# Designing a minibinder against a bacterial UDP-N-acetylglucosamine kinase

The target is a bacterial UDP-N-acetylglucosamine kinase, or possibly one domain of it, with this sequence: MDREIIRKVVIIINGHGGTGKDTLCGFAGKNYRTVNVSSAEPIKEIARRYGGWQGEKDEKSRKFLADLKQLFAAYNDLPLRYLVEEYRKFSESGAEILFVHIREGEEIDKFKRQVELPCVTLLVRRNRVRQQWGNASDDNVENYDYDYCYDNDKELSEAEEDFRHFLAGIMKGAYGV

The starting design is a 63-residue minibinder: MIRIRLYRDGRLVEDFDLAISPDGRIYRLFDRRNGRREGPFDADQLAARLHADREALLAALAA

Backbone model:
């Protein structure tokens, strides 16, 4: 008889576009009570409400949102303040995993310093995307020392079980088990 | 709230929420699949229910 004791963990998750990061978070939601938050969410809300952004994910739009995020980060640290409030809500909730989506290494570090619960960093990679991301080298997603890396290269039919096993290891390791 | 899953031969057999009284002396299990409730337990009874060594269980819960 084996036991799994599950306690709250904060997982800062990153990866280039196309790595399947959101799909993996969806798989996690089948086995744990999860919450997903993004440092970009308040920026997207402003862009949507006042900037005419309709949800486009083309290069022009991604650059616009990234630049806007940096302006607000420099002005009053809005992305961090948003994440800290969402973390506080998570800590008081029944959810077991908070997935925090942050692309910038400096913002990862700033957020980690605010988190008292066990907090790990996870990079999601996919070989197909890595072969193509030469144009996205300025993104710096892989220029950070992550605690974990998951290569999302299996077929969808196998990926769910594979990630479930991988994630269970993170949950145990966050509490030294 | 702490969650505890039990496995036999890799198969999930139990999936509990664990509630601990404010004084730390009473334990209750809530089955997430069917709403079944178990307890109240003391620490020895909880350890027996979870097929665990008492000391190891309490250390893990305190982490």
């Amino acid at each position: 008889m084996d036991r799994e004791i599950i306690r709250k963990v904060v997982i800062i998750i990153n990866g280039h576009g196309g790595t399947g990061k959101d799909t993996l978070c969806g798989f996690a939601g089948k086995n744990y009570r999860t919450v997903n938050v993004s440092s970009a969410e308040p920026i997207k809300e402003i862009a949507r409400r006042y900037g005419g952004w309709q949800g486009e994910k083309d290069e022009k739009s991604r650059k616009f949102l990234a630049d806007l995020k940096q302006l607000f980060a420099a002005y009053n640290d809005l992305p961090l303040r948003y994440l800290v409030e969402e973390y506080r809500k998570f800590s008081e909730s029944g959810a077991e995993i908070l997935f925090v989506h942050i692309r910038e290494g400096e913002e990862i570090d700033k957020f980690k310093r605010q988190v008292e619960l066990p907090c790990v960093t996870l990079l999601v990679r996919r070989n197909r995307v890595r072969q193509q991301w030469g144009n996205a080298s300025d993104d710096n997603v892989e220029n950070y020392d992550y605690d974990y890396c998951y290569d999302n290269d299996k077929e969808l039919s196998e990926a769910e079980e594979d990630f479930r096993h991988f994630l269970a290891g993170i949950m145990k390791g966050a509490y030294g088990v | 709230m702490i969650r505890i899953r039990l496995y036999r031969d890799g198969r999930l057999v139990e999936d509990f929420d664990l509630a601990i009284s404010p004084d730390g002396r009473i334990y209750r299990l809530f089955d997430r699949r069917n709403g079944r409730r178990e307890g109240p337990f003391d620490a020895d009874q909880l350890a027996a229910r979870l097929h665990a060594d008492r000391e190891a269980l309490l250390a893990a819960l305190a982490a």

The site centers on the target's N-terminal strand and its flanking residues, Met1 to Arg7, with Asn31, Arg33 and Glu96 nearby. The binder's first strand pairs with this target strand through backbone hydrogen bonds, from binder Arg3, Arg5 and Tyr7 to target Ile6, Glu4 and Asp2, respectively. The binder's second strand, its loops and the end of its second helix supply further contacts.

All structures and binding effects described here are computed predictions, and none has been measured. Each design makes changes to the baseline, the best binder so far, and is compared with it.

Design 1. Y7F, D17Q and L61M together are predicted to destabilize the complex greatly. In the baseline, binder Tyr7 hydrogen-bonds to target Glu4, and phenylalanine lacks the hydroxyl for such a bond. Glutamine cannot reproduce the salt bridge from Asp17, on the second strand, to target Arg33, and methionine is more flexible than the helical Leu61 that rests against target Ile5. No reliable binding mode emerges, so these explanations are inferences. The starting design remains the baseline.

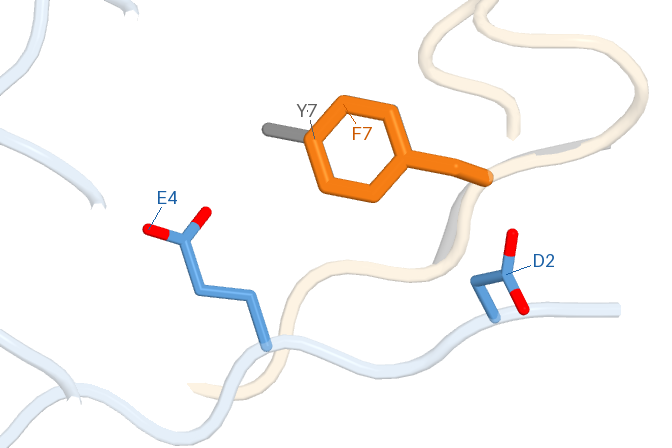
Y7F is overlaid on the baseline pose near target Asp2 and Glu4, with the old side chain gray, the new one orange and target residues blue. Here and below, any dashes link polar atoms that lie close in one sampled model; the description keeps to bonds found in a majority of the models.

Design 2. With R5K, P22R and A60D, predicted affinity increases. Binder Ala60, in the second helix, offered only a backbone hydrogen bond to target Arg7. Asp60 keeps it, forms a salt bridge with target Arg3 and lies against target Ile5. Binder Ala56 and Leu57 also engage target Arg3, taking over from Leu50, His51 and Ala52. Lys5 preserves the strand pairing but loses arginine's salt bridge to target Glu4 and hydrogen bond to the target Asn31 backbone. Loop position 22 has no lasting target contact either way. The new charge pair plausibly explains the gain, although no change is tested alone. This design becomes the baseline.

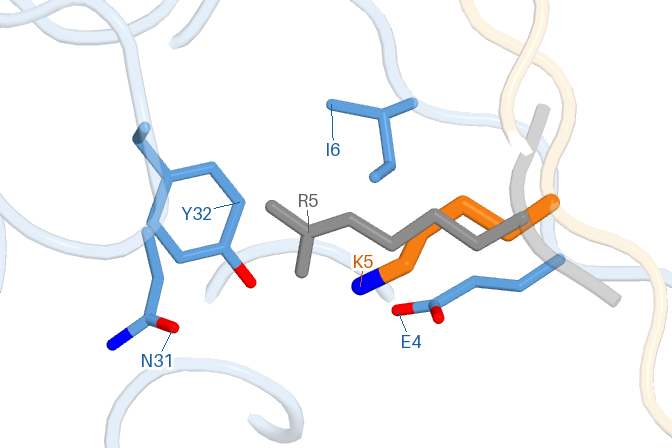
R5K is shown with target Glu4, Ile6, Asn31 and Tyr32.

Design 3. I26R and D31N are expected to reduce affinity sharply. Binder position 26 lies in a loop and position 31 in the third strand, and neither makes a persistent target contact before or after. The pair makes the binder more positive, but the contacts do not explain the loss. Design 2 stays the baseline.

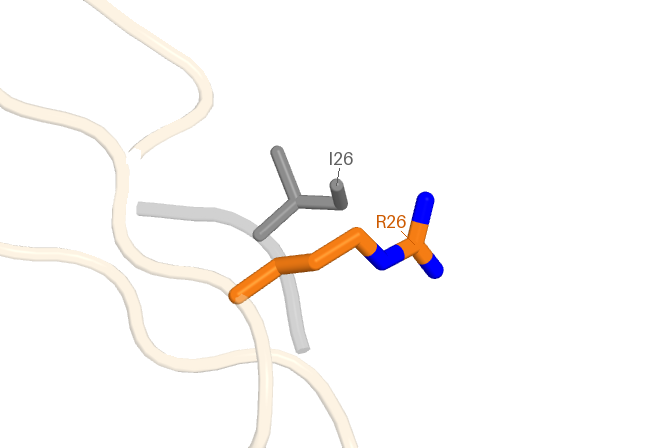
I26R is shown, with no target residue near enough to draw.

Design 4. The combination of R32L and E55D is predicted to be advantageous. Binder Arg32, in a loop, formed a salt bridge with target Glu96 but also pressed against the like-charged target Arg33. Neutral Leu32 only grazes Arg33, so relief of repulsion may outweigh the lost bridge, though binder Arg3 now approaches Arg33. The hydrogen bond to the target Asn31 backbone passes from binder Arg3 to Lys5, which stops packing against target Glu4. Position 55, in the second helix, remains out of steady contact. Both changes enter the baseline.

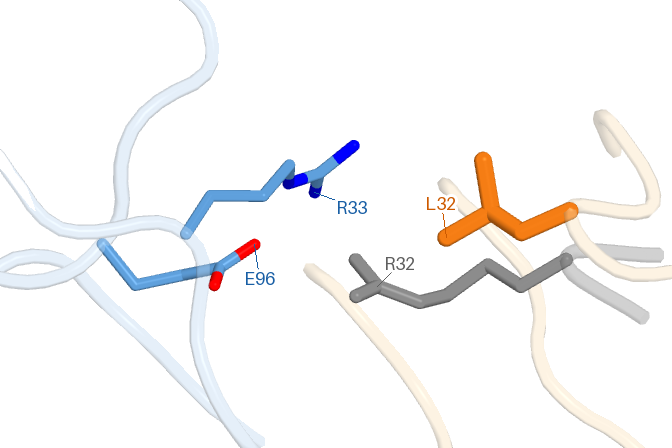
R32L is shown beside target Arg33 and Glu96.

Design 5. Predicted affinity decreases steeply with I4L and R8A, both in the binder's first strand. Ile4 only brushes the target strand, but its β-branched side chain favors strand geometry more than leucine does. Alanine removes most of the side chain that Arg8 lays against target Met1. Either effect might explain why the binder is no longer placed with confidence. Neither change is kept.

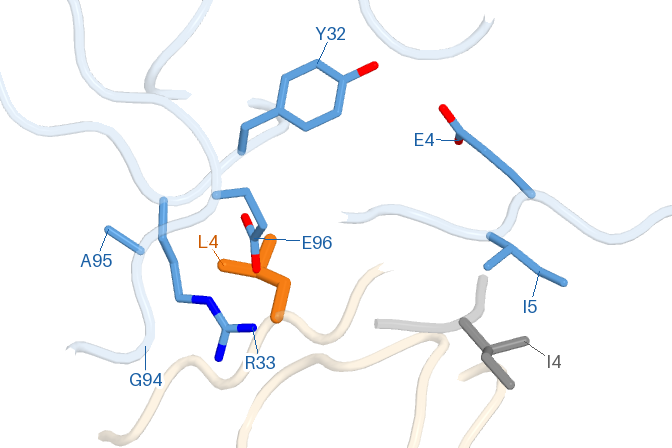
I4L is overlaid on the baseline pose near target Glu4, Ile5, Tyr32, Arg33 and Glu96.

Design 6. R8K, I26R and D31N are predicted to stabilize the complex. Binder Lys8 keeps arginine's charge but touches target Met1 more lightly, while Arg26 and Asn31 again form no steady contact, so the interface offers no clear reason for the gain. The same I26R and D31N pair fared badly in design 3. Its effect may depend on R8K, on the changes from design 4, or on variability in the prediction. All three changes join the baseline.

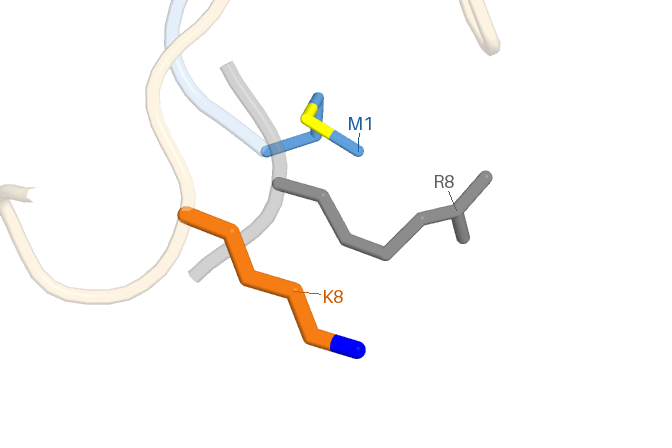
R8K is shown next to target Met1.

Design 7. R3E, L32Q and A56E are predicted to be highly damaging. Binder Arg3 lies across target Ile6 and forms a salt bridge with target Glu96, so glutamate would turn attraction into repulsion. Gln32 makes a marginal contact polar, and Glu56 enlarges a helix residue whose backbone binds target Arg3. The charge reversal is a likely culprit, but there is no dependable model of the complex to confirm it. Design 6 remains the baseline.

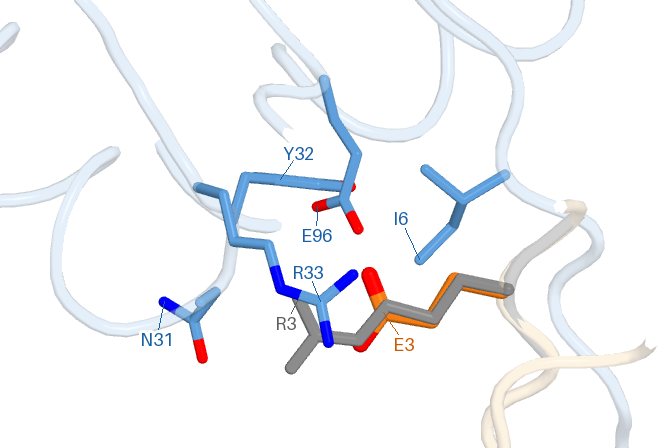
R3E is overlaid on the baseline pose near target Ile6, Arg33 and Glu96.

Design 8. A large loss of affinity is expected from R3Q, Y7R and A56W. Binder Gln3 could donate hydrogen bonds but has no charge to pair with target Glu96. Arginine at binder position 7 might suit target Asp2 and Glu4 electrostatically, yet it sacrifices the tyrosine ring, and Trp56 may crowd target Arg3. The binder's placement becomes uncertain, and the changes are dropped.

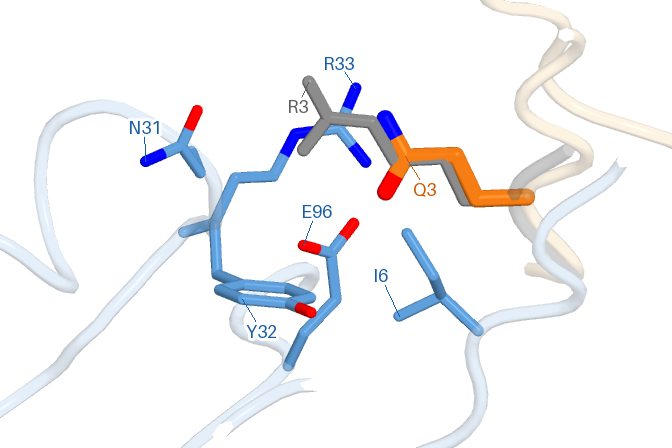
R3Q is superimposed on the baseline pose beside target Ile6, Arg33 and Glu96.

Design 9. I2L, R3Y and L32M are predicted to be very harmful. Binder Ile2 and Leu32 touch the target only lightly, and their replacements remain hydrophobic. Tyr3 could in principle cover target Ile6, but it cannot form the salt bridge to target Glu96. That loss may be why no convincing complex forms. The baseline is unchanged.

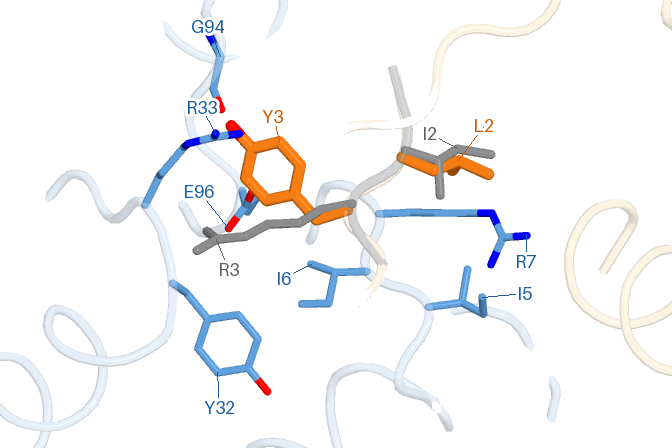
R3Y and I2L are overlaid on the baseline pose near target Ile5, Ile6, Arg7, Arg33 and Glu96.

Design 10. With I4Y, A52W and D60N, predicted affinity falls greatly. Binder Ile4 and the loop residue Ala52 make only glancing contacts, and large rings may not fit there. Asparagine matches the size of Asp60 but lacks the charge that pairs with target Arg3. With the binding mode unresolved, crowding and charge loss cannot be separated. None of these changes is retained.

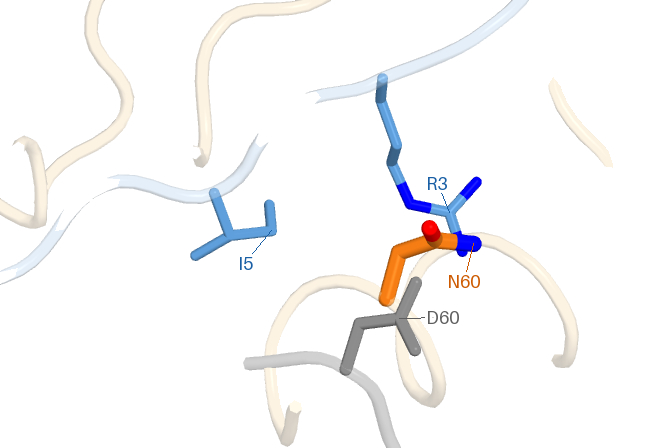
D60N is overlaid on the baseline pose beside target Arg3 and Ile5.

Design 11. K5R, D17S and N31S are expected to reduce affinity severely, leaving no trustworthy pose. Binder Lys5 contacts target Ile6 and the Asn31 backbone, but arginine also fitted here in the starting design. Binder Asn31 has no steady target contact. Suspicion therefore falls on Ser17, which is short, neutral and unable to form the salt bridge with target Arg33. The baseline stands.

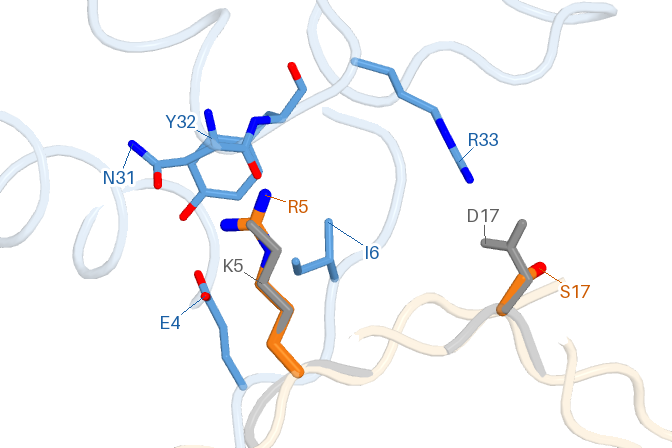
K5R and D17S are superimposed on the baseline pose near target Glu4, Ile6, Asn31 and Arg33.

Design 12. R3N, K8M and D60Q are predicted to destabilize the complex markedly. Together they remove the charges that link binder Arg3 to target Glu96 and binder Asp60 to target Arg3, while Met8 neutralizes a side chain that just reaches target Met1. The lack of a well-defined complex suggests that amides are poor substitutes for these charge pairs. Design 6 is kept.

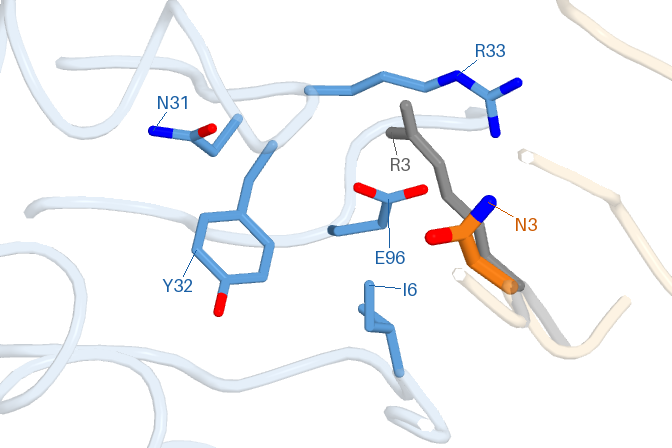
R3N is overlaid on the baseline pose near target Ile6, Arg33 and Glu96.

Design 13. The changes I2E, R3L and Y7L are predicted to be strongly damaging. All lie in the binder's pairing strand. Leucines would forfeit the salt bridge to target Glu96 and the hydrogen bond to target Glu4, and Glu2 brings a charge near target Ile5 and Ile6. No bound position is reliably predicted, which suggests that backbone pairing needs support from side chains. The changes are discarded.

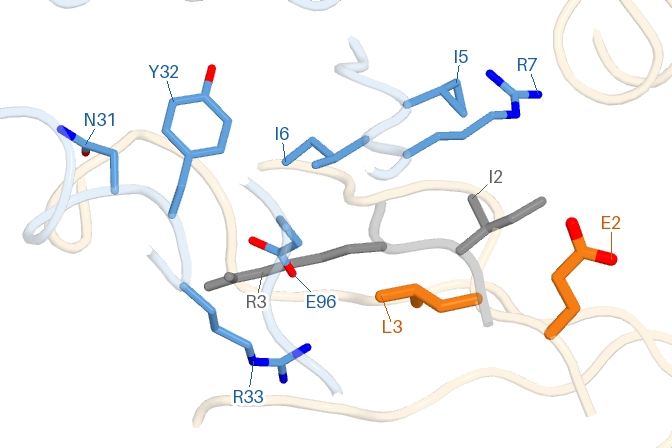
R3L and I2E are overlaid on the baseline pose beside target Ile5, Ile6, Arg7 and Glu96.

Design 14. I2Q and L57W cause a large decrease in predicted affinity. Glutamine replaces a strand-favoring hydrophobic residue at the interface edge, near target Ile5 to Arg7. Binder Leu57 rests against target Arg3, and tryptophan may disturb that fit or the helix carrying it. The complex is too uncertain to distinguish these possibilities, and the baseline holds.

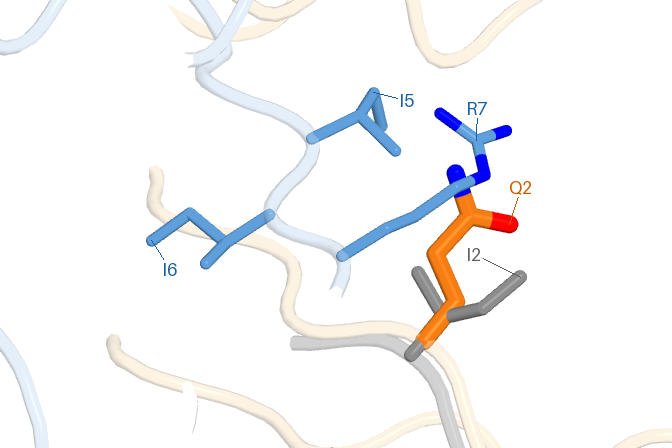
I2Q is superimposed on the baseline pose near target Ile5, Ile6 and Arg7.

Design 15. Y7E, K8N and L57M are predicted to be severely harmful. Binder Glu7 would put negative charge beside target Asp2 and Glu4, where tyrosine supplied a hydrogen bond. Asn8 shortens the side chain near target Met1, and Met57 reshapes the contact with target Arg3. Repulsion is a reasonable explanation, though no credible pose is available to check it. These changes are set aside.

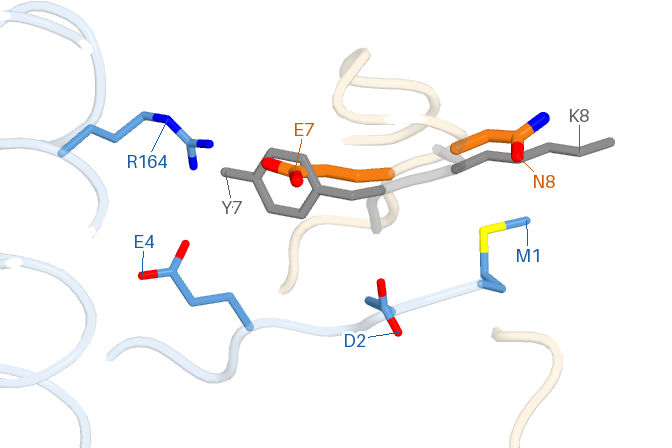
Y7E and K8N are overlaid on the baseline pose near target Met1, Asp2, Glu4 and Arg164.

Design 16. Affinity is expected to drop sharply with Y7A, D17E and L57K. Binder Ala7 has no side chain that could reach target Glu4, and Lys57 would place a positive charge against target Arg3. Glu17 preserves the charge facing target Arg33, although its extra length could alter the salt bridge. The binder finds no clear position, and the baseline stays.

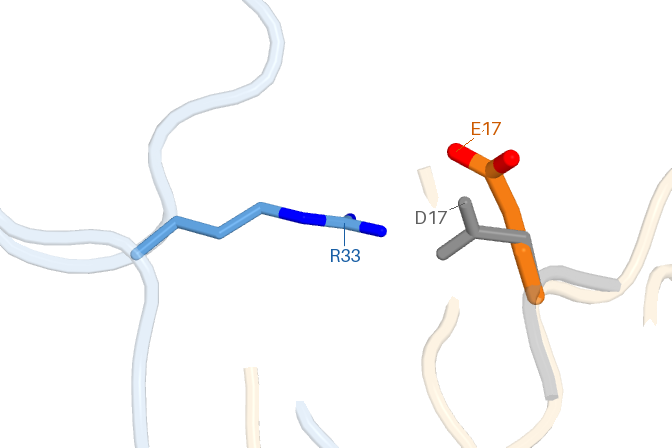
D17E is overlaid on the baseline pose next to target Arg33.

Design 17. Y7D, D17R and L32R are predicted to destabilize the complex greatly. Each could bring like charges together: binder Asp7 with target Asp2 and Glu4, and binder Arg17 and Arg32 with target Arg33. Possible attraction between these arginines and target Glu96 apparently does not compensate, as no reliable complex is obtained. The changes are not adopted.

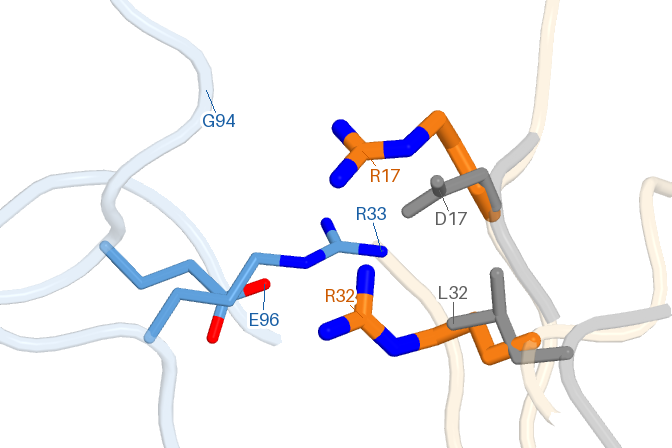
D17R and L32R are superimposed on the baseline pose near target Arg33, Gly94 and Glu96.

Design 6 is the best overall, with a confidently modelled interface and a predicted affinity far above that of the start. It carries R5K, R8K, P22R, I26R, D31N, R32L, E55D and A60D, giving this sequence: MIRIKLYKDGRLVEDFDLAISRDGRRYRLFNLRNGRREGPFDADQLAARLHADRDALLADLAA

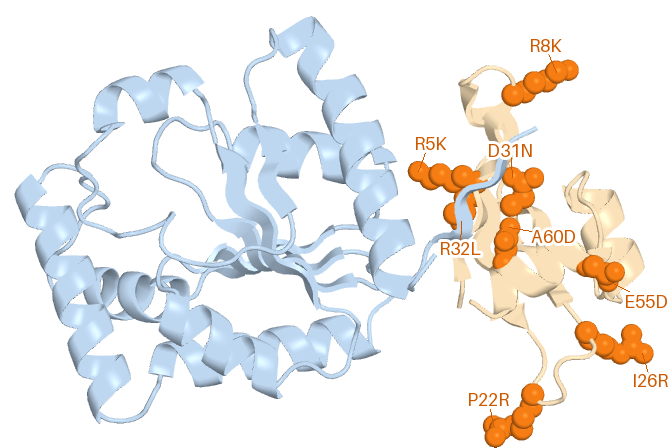
The final complex is shown with the target pale blue, the binder pale orange and the side chains that differ from the start as orange spheres.

The predictions favor a binder that pairs with the target's N-terminal strand through positions 3, 5 and 7 and matches the surrounding charges. On that binder strand, they favor arginine at 3 for target Glu96 and Ile6, lysine at 5 for target Ile6 and the Asn31 backbone, and tyrosine at 7 for target Glu4. Aspartates at binder positions 17 and 60 answer target Arg33 and Arg3. Leucines at 57 and 61 rest against target Arg3 and Ile5, while binder Leu6, Val13 and His51 cover target Met1.

The predictions disfavor removing those salt bridges, replacing binder Tyr7, Ile2 or Ile4, and putting bulky rings at positions 52, 56 or 57. They also argue against adding positive charge near target Arg33, where a neutral leucine at binder position 32 appears suitable. Because every design combines changes, each preference is an inference from the pattern across designs.